Side-chain changes in a minibinder against a HicA family toxin

The target was an addiction module toxin of the HicA family.

Target sequence: MTRQQEILKKLRKAARSAGYTFEFSRSGGNHDIYDLDGVMIVVPRHRDINELTAVSIYKAAETKLGEKWWK

Starting binder sequence: DKKLRKLKRKFKEIEEELNLSKEEREFLRDMEDIVIDEYKIGKKEGKIVEAVLAIATQIITVMFASKKGKNGKLRKRIARLILDLLEELQ

Folding the sequences together gives this model.
Amino acid sequence: MTRQQEILKKLRKAARSAGYTFEFSRSGGNHDIYDLDGVMIVVPRHRDINELTAVSIYKAAETKLGEKWWK
Amino acid sequence: DKKLRKLKRKFKEIEEELNLSKEEREFLRDMEDIVIDEYKIGKKEGKIVEAVLAIATQIITVMFASKKGKNGKLRKRIARLILDLLEELQ
Repeated sequence: MTRQQEILKKLRKAARSAGYTFEFSRSGGNHDIYDLDGVMIVVPRHRDINELTAVSIYKAAETKLGEKWWK
Repeated sequence: DKKLRKLKRKFKEIEEELNLSKEEREFLRDMEDIVIDEYKIGKKEGKIVEAVLAIATQIITVMFASKKGKNGKLRKRIARLILDLLEELQ
């Protein structure tokens, strides 16, 4: 399990370091959608996120942040 | 809604046809929640393009995930389900 806030913190930090914007876009029910400099990142609205879902979120950001950027 | 019932049944079939771990079932539920919610929002608010983009983002995530073992089969089945949905919406 990984905290949603830790996922968001990693995304914000990595985006800032790479010179990309990372902004909340909208809610979609039980998930939130963020805009990573043109790439849509879908994050479930759970305090604790299972590891397969967390890895999927990180991998969605690879097109901007690079392969295995979250490690 | 006929398409909504069919969509929920397809997620149930994935769970029934694969021997999923607890973690894999939780992942499947997260994907189902996203897909179902975006489908409902797109239909209700006339924002099908936005819903398709959110679902396509999940396909990209699933397609780039590891394909080894059950995780690979699960992700491939989810990707196929999402692609079929997108085709039906067009």

Every structure and binding effect described here was predicted by computation, not measured.

Adding E23V+I34W+T61G to the starting binder was predicted to tighten binding. In the binder's second helix, I34 had touched target H31 and V42; the larger W34 also reached N30, V43, P44 and T53. V23 kept the contact with target L52 and made a backbone hydrogen bond to N50, replacing a bond to E51. G61, in the third helix, only grazed target K59, while binder D30 lost target P44 and H46. The broad tryptophan ring was a plausible source of the gain, although it was not tested alone. All three changes were carried forward.

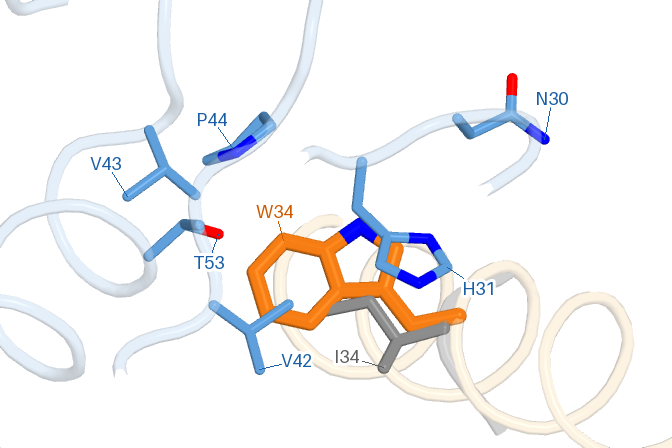
I34W, with the old side chain gray, the new one orange, and target N30, H31, V42, V43, P44 and T53 blue. The close-ups each come from a single predicted structure, whose polar contacts are dashed; the description keeps to bonds found in a majority of the models.

The computed effect of D30E+D37H+A51Y was to boost binding. D30 had hydrogen-bonded to target T53; E30, one methylene longer, lay against P44 and T53 and restored the bond to H46. H37 kept target G29 but gave up N30 and H31, while binder D33 gained a bond to N30. In the third helix, Y51 rested against target R26, which alanine had scarcely reached. The added reach at 30 and 51 may have helped, and this became the best design so far.

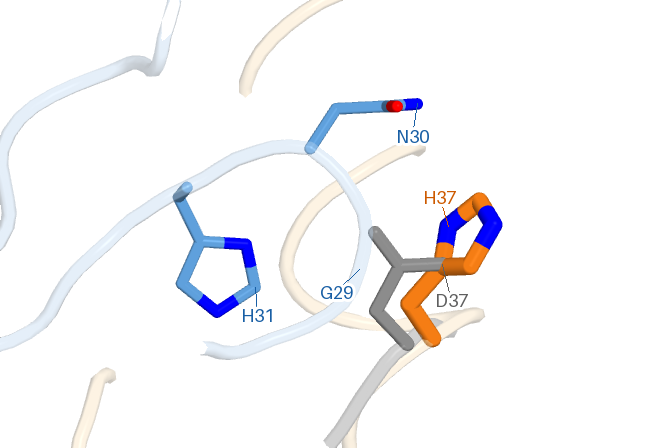
D37H beside target G29, N30 and H31.

Given E26R+V62D+R75K, the model expected greatly diminished binding compared with the best design so far, and it could not place the binder reliably. Binder E26 had hydrogen-bonded to target N50, V62 had rested on target S56, and R75, in the fourth helix, had been peripheral. Reversing the charge at 26 or burying a carboxylate at 62 could have been costly.

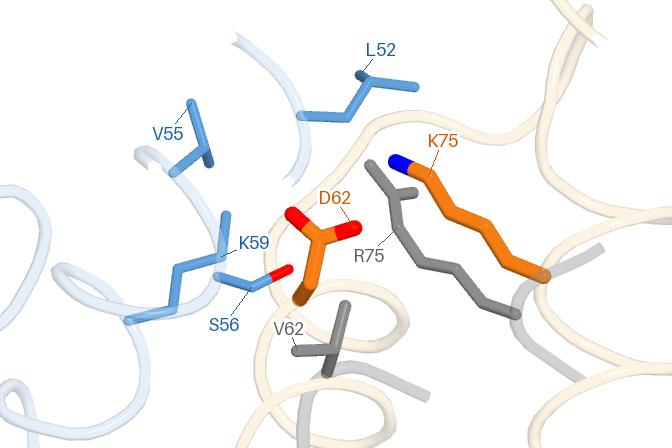
V62D and R75K with target L52, V55, S56 and K59.

E26Y+E30K+I41M, set against the best design so far, was predicted to bind far more weakly. No dependable complex emerged. Lysine removed the carboxylate that had bonded to target H46, a likely liability, but the side chains meeting target N50 and G28 changed too.

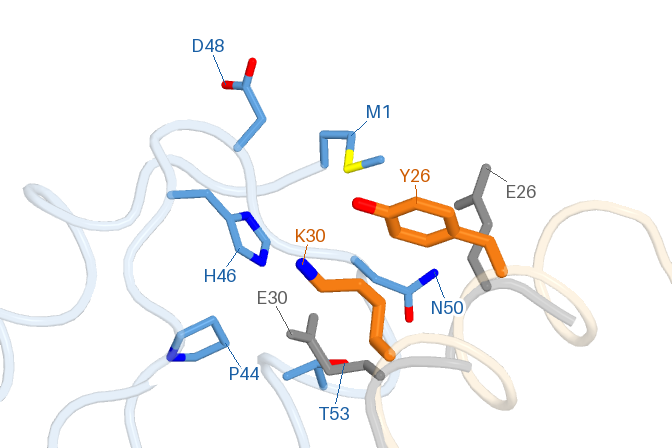
E30K and E26Y, laid onto the earlier pose, near target P44, H46, N50 and T53.

Per the model, V23N+E30D+D33E probably impaired recognition severely. Polar N23 only skimmed target N50, E51 and L52, where valine had fitted closely. D30 bonded to target N50 and T53 but left P44 and H46. Although E33 added a bond to target H31, the new polar contacts apparently could not replace the lost ones.

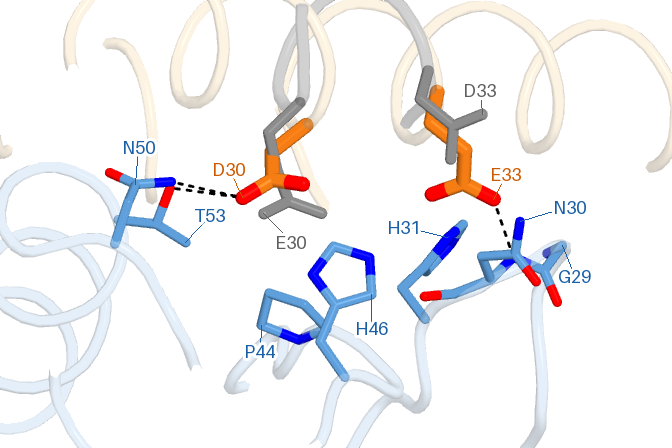
E30D and D33E with target N30, H31, P44, H46, N50 and T53.

Adding E24A+E26R+E38K was expected to make binding much weaker. The binder's position became uncertain. Its E38 had formed a salt bridge with target R26 and a hydrogen bond with H31, so lysine there probably set like charges together. Binder E26, the partner of target N50, and the marginal E24 also lost their carboxylates.

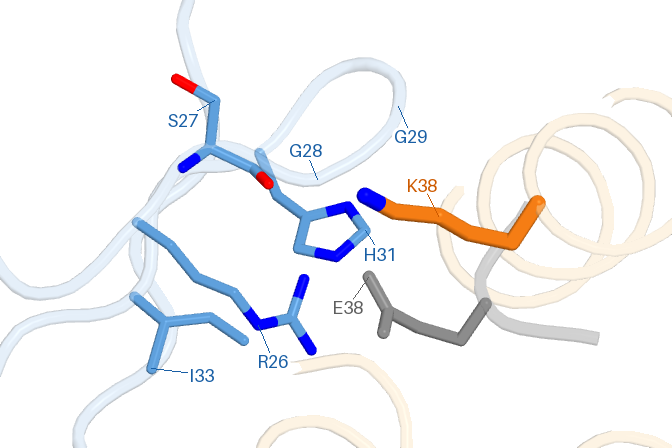
E38K, laid onto the earlier pose, near target R26, G28 and H31.

What E30P+I41Y+V62A did, in the prediction, was reduce binding sharply, leaving no trustworthy arrangement. Proline removed the side chain that bonded to target H46 and, lacking an amide hydrogen, may have disrupted the second helix. The other changes put more bulk near target G28 and less near S56.

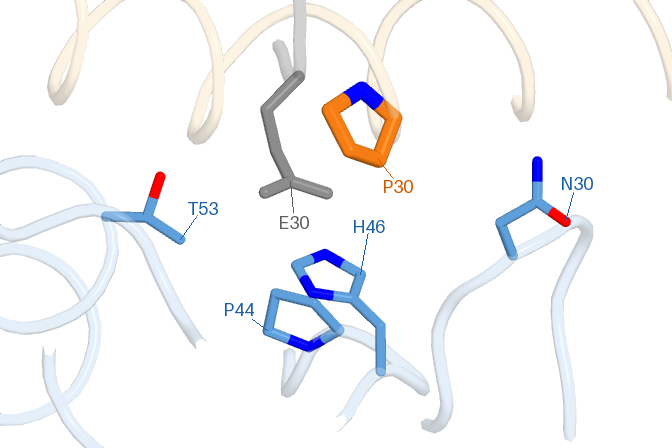
E30P, laid onto the earlier pose, near target N30, P44, H46 and T53.

Given V23I+E26R+H37F, the model expected diminished binding. I23 preserved the backbone bond to target N50 but lost valine's fit against E51 and L52, and binder R26 did not reproduce glutamate's bond to target N50. F37 spread over target G28, G29 and H31 as binder I41 lost G28. The wider aromatic contact seemed insufficient to offset these losses.

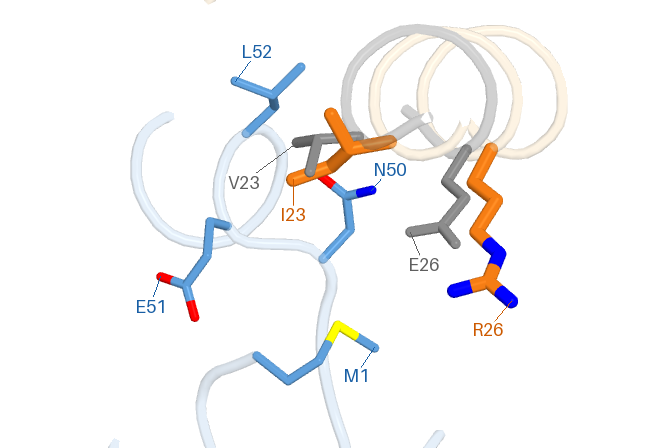
V23I and E26R beside target N50, E51 and L52.

E30D+W34I+R77K was far weaker in modelled binding than the best design so far. I34 retained target H31 and V42 but could not cover P44 and T53, and D30 only brushed target H46, N50 and T53. Binder position 77 made no lasting contact with either side chain. This suggested that the larger residues at 30 and 34 mattered, without separating their contributions.

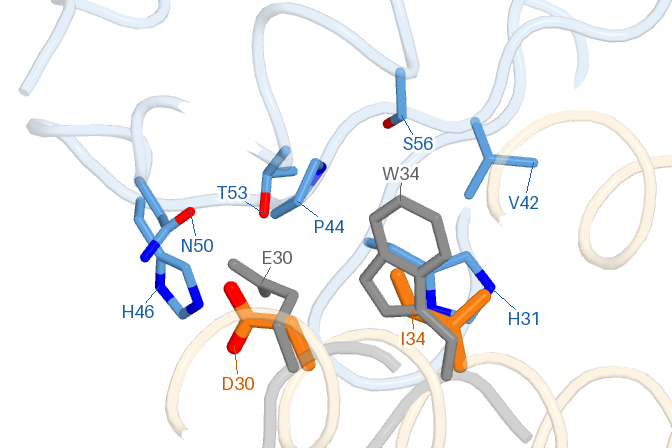
W34I and E30D with target H31, V42, P44, H46 and T53.

According to the model, F27L+E30S+E38S probably damaged recognition badly, and no reliable placement was found. Binder F27 had covered target L52 and T53, and leucine offered less surface. The serines, short and uncharged, were unlikely to replace the glutamates that reached target H46 and R26.

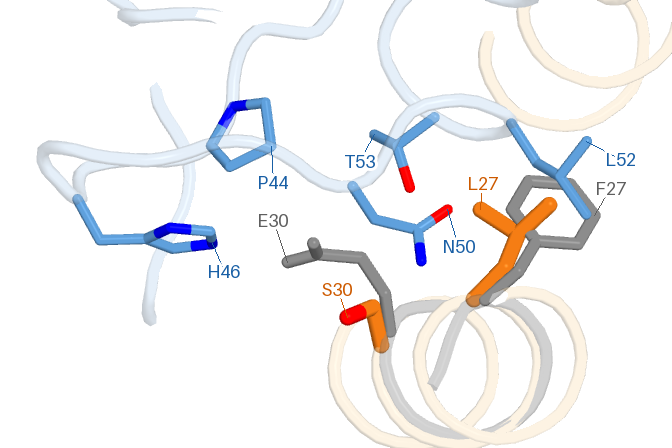
E30S and F27L, laid onto the earlier pose, near target P44, H46, L52 and T53.

Introducing E26Q+M31F+D33V was predicted to weaken binding greatly. Q26 still bonded to target N50, F31 made no steady target contact where methionine had grazed T53, and V33 lost aspartate's bond to target N30. Binder V23 and I41 also lost some contact, while H37 gained some. These modest shifts did not fully explain so large a decline.

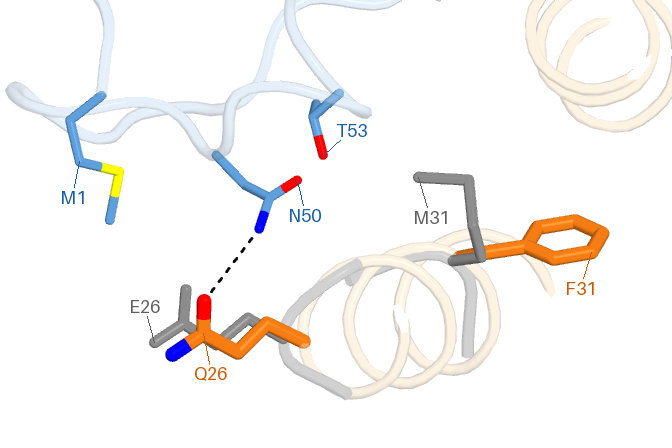
E26Q and M31F with target M1, N50 and T53.

The predicted effect of E24A+Y51K+Q58N was a steep loss of binding, with the complex left unresolved. Binder Q58, in the third helix, had hydrogen-bonded to both the backbone of target V42 and to S56, a span that asparagine may have been too short to bridge. K51 also put a positive charge where tyrosine had met target R26.

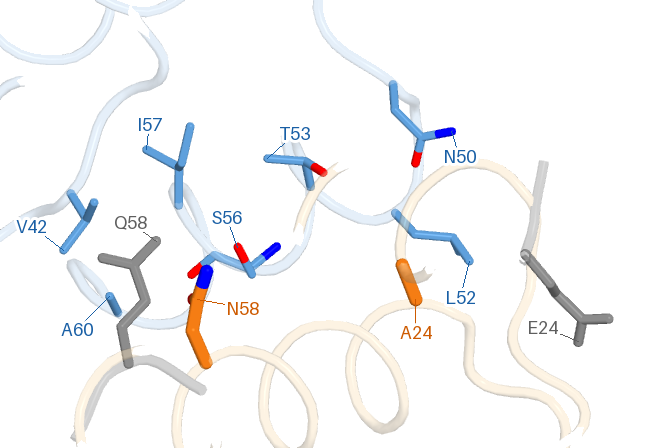
Q58N and E24A, laid onto the earlier pose, near target V42, L52, S56 and A60.

With D33T+I55Q+A65E, the model expected much poorer binding. Binder A65 had simply touched target K59, whereas E65 formed salt bridges with target K59 and K71. However, T33 lost the bond to target N30, and Q55 lost isoleucine's hydrophobic fit against target V42. Exposed salt bridges compete with water and may have repaid little of that cost.

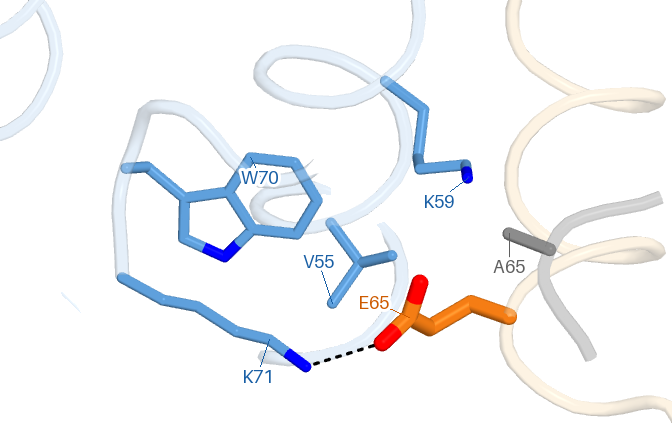
A65E, with the old binder laid onto the new pose, near target V55, K59, W70 and K71.

E26F+I55N+Q58M, compared with the best design so far, gave far weaker computed binding and no credible complex. Phenylalanine and methionine could not reproduce the hydrogen bonds to target N50, V42 and S56, while asparagine brought a polar group to a hydrophobic contact with V42. Any of these mismatches could have contributed.

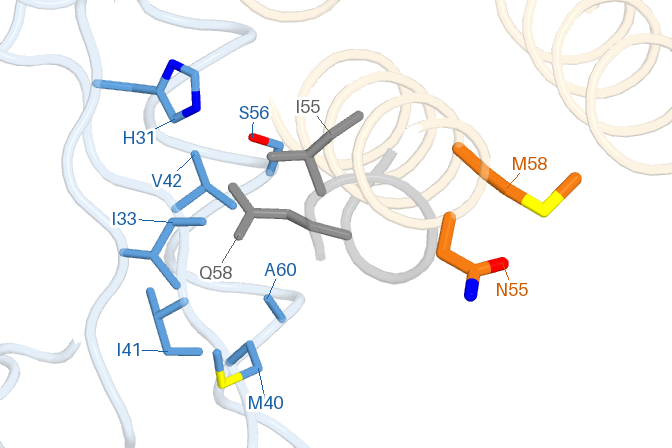
Q58M and I55N, laid onto the earlier pose, near target H31, V42, S56 and A60.

Per the model, F27Y+I55V+Q58E probably impaired recognition greatly, leaving the binding geometry in doubt. The changes looked conservative, but a charged glutamate cannot donate hydrogen bonds as glutamine can, which may have mattered at the backbone of target V42. Tyrosine also added a hydroxyl near target L52 and T53, and valine shortened a side chain facing V42.

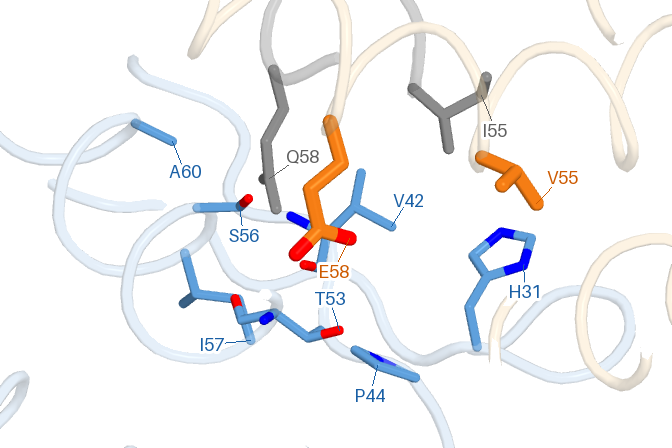
Q58E and I55V with target H31, V42, S56 and A60.

Adding I55H+Q58H+A65T was expected to loosen binding considerably. H58 stayed against target V42, S56 and A60 but lost glutamine's hydrogen bonds. H55 kept target V42 and gained a bond to H31, while T65 made only slight contact with target K59 and E62. Filling the space at 58 without its hydrogen bonds may not have been enough.

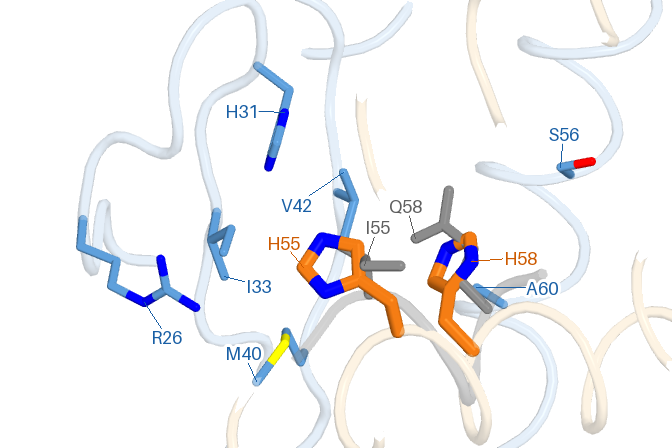
Q58H and I55H beside target H31, V42, S56 and A60.

What H37Q+Q58N+V62Q did was cut predicted binding sharply, and the binder could not be positioned with confidence. Shortening Q58 was again a suspect, although the binder also exchanged its ring beside target G29 and its valine beside S56 for flexible amides.

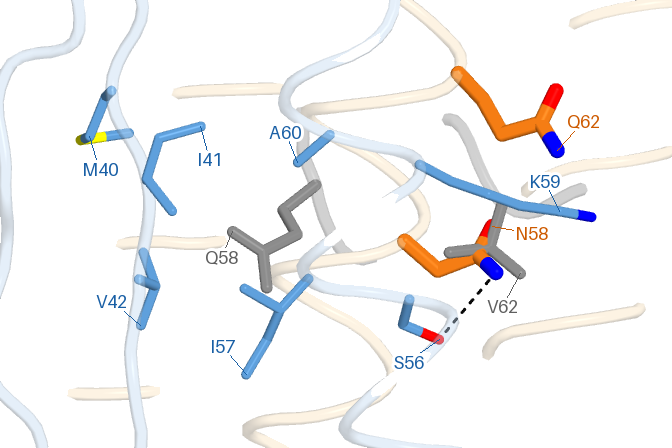
Q58N and V62Q with target V42, S56, K59 and A60.

The best design overall combined E23V+I34W+T61G with D30E+D37H+A51Y. It was predicted to bind far better than the starting binder, with a confidently modelled interface.

Final binder sequence: DKKLRKLKRKFKEIEEELNLSKVEREFLREMEDWVIHEYKIGKKEGKIVEYVLAIATQIIGVMFASKKGKNGKLRKRIARLILDLLEELQ

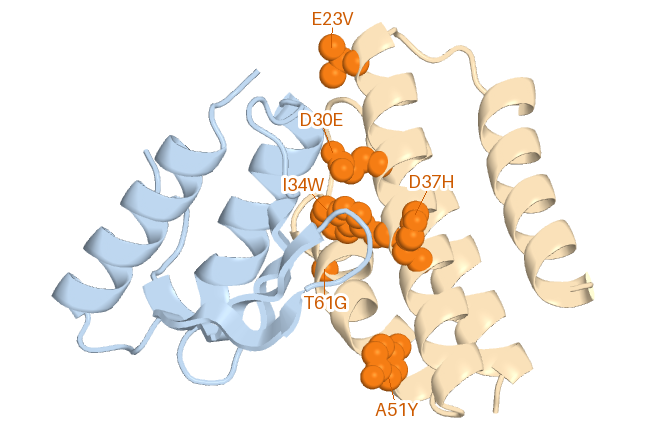
The final complex, with the target pale blue, the binder pale orange and the side chains that differ from the start as orange spheres.

The predictions favored an interface carried by the binder's second and third helices, although the grouped changes left each position's role an inference. On the second helix, they favored valine at 23 and phenylalanine at 27 against target L52, a large aromatic at 34 across target H31, V42, P44 and T53, and glutamate at 30 to reach target H46. Acidic side chains at 26, 33 and 38 suited target N50, N30 and R26, respectively, while binder H37 and I41 covered the target's glycine loop.

On the third helix, the predictions favored glutamine at 58 to bond to target V42 and S56, supported by tyrosine at 51, isoleucine at 55 and small nonpolar residues at 62 and 65. They argued against positive charges at binder positions 26, 30, 38 and 51, shorter side chains at 30 and 34, replacing Q58, and giving up close nonpolar contacts in exchange for new polar ones.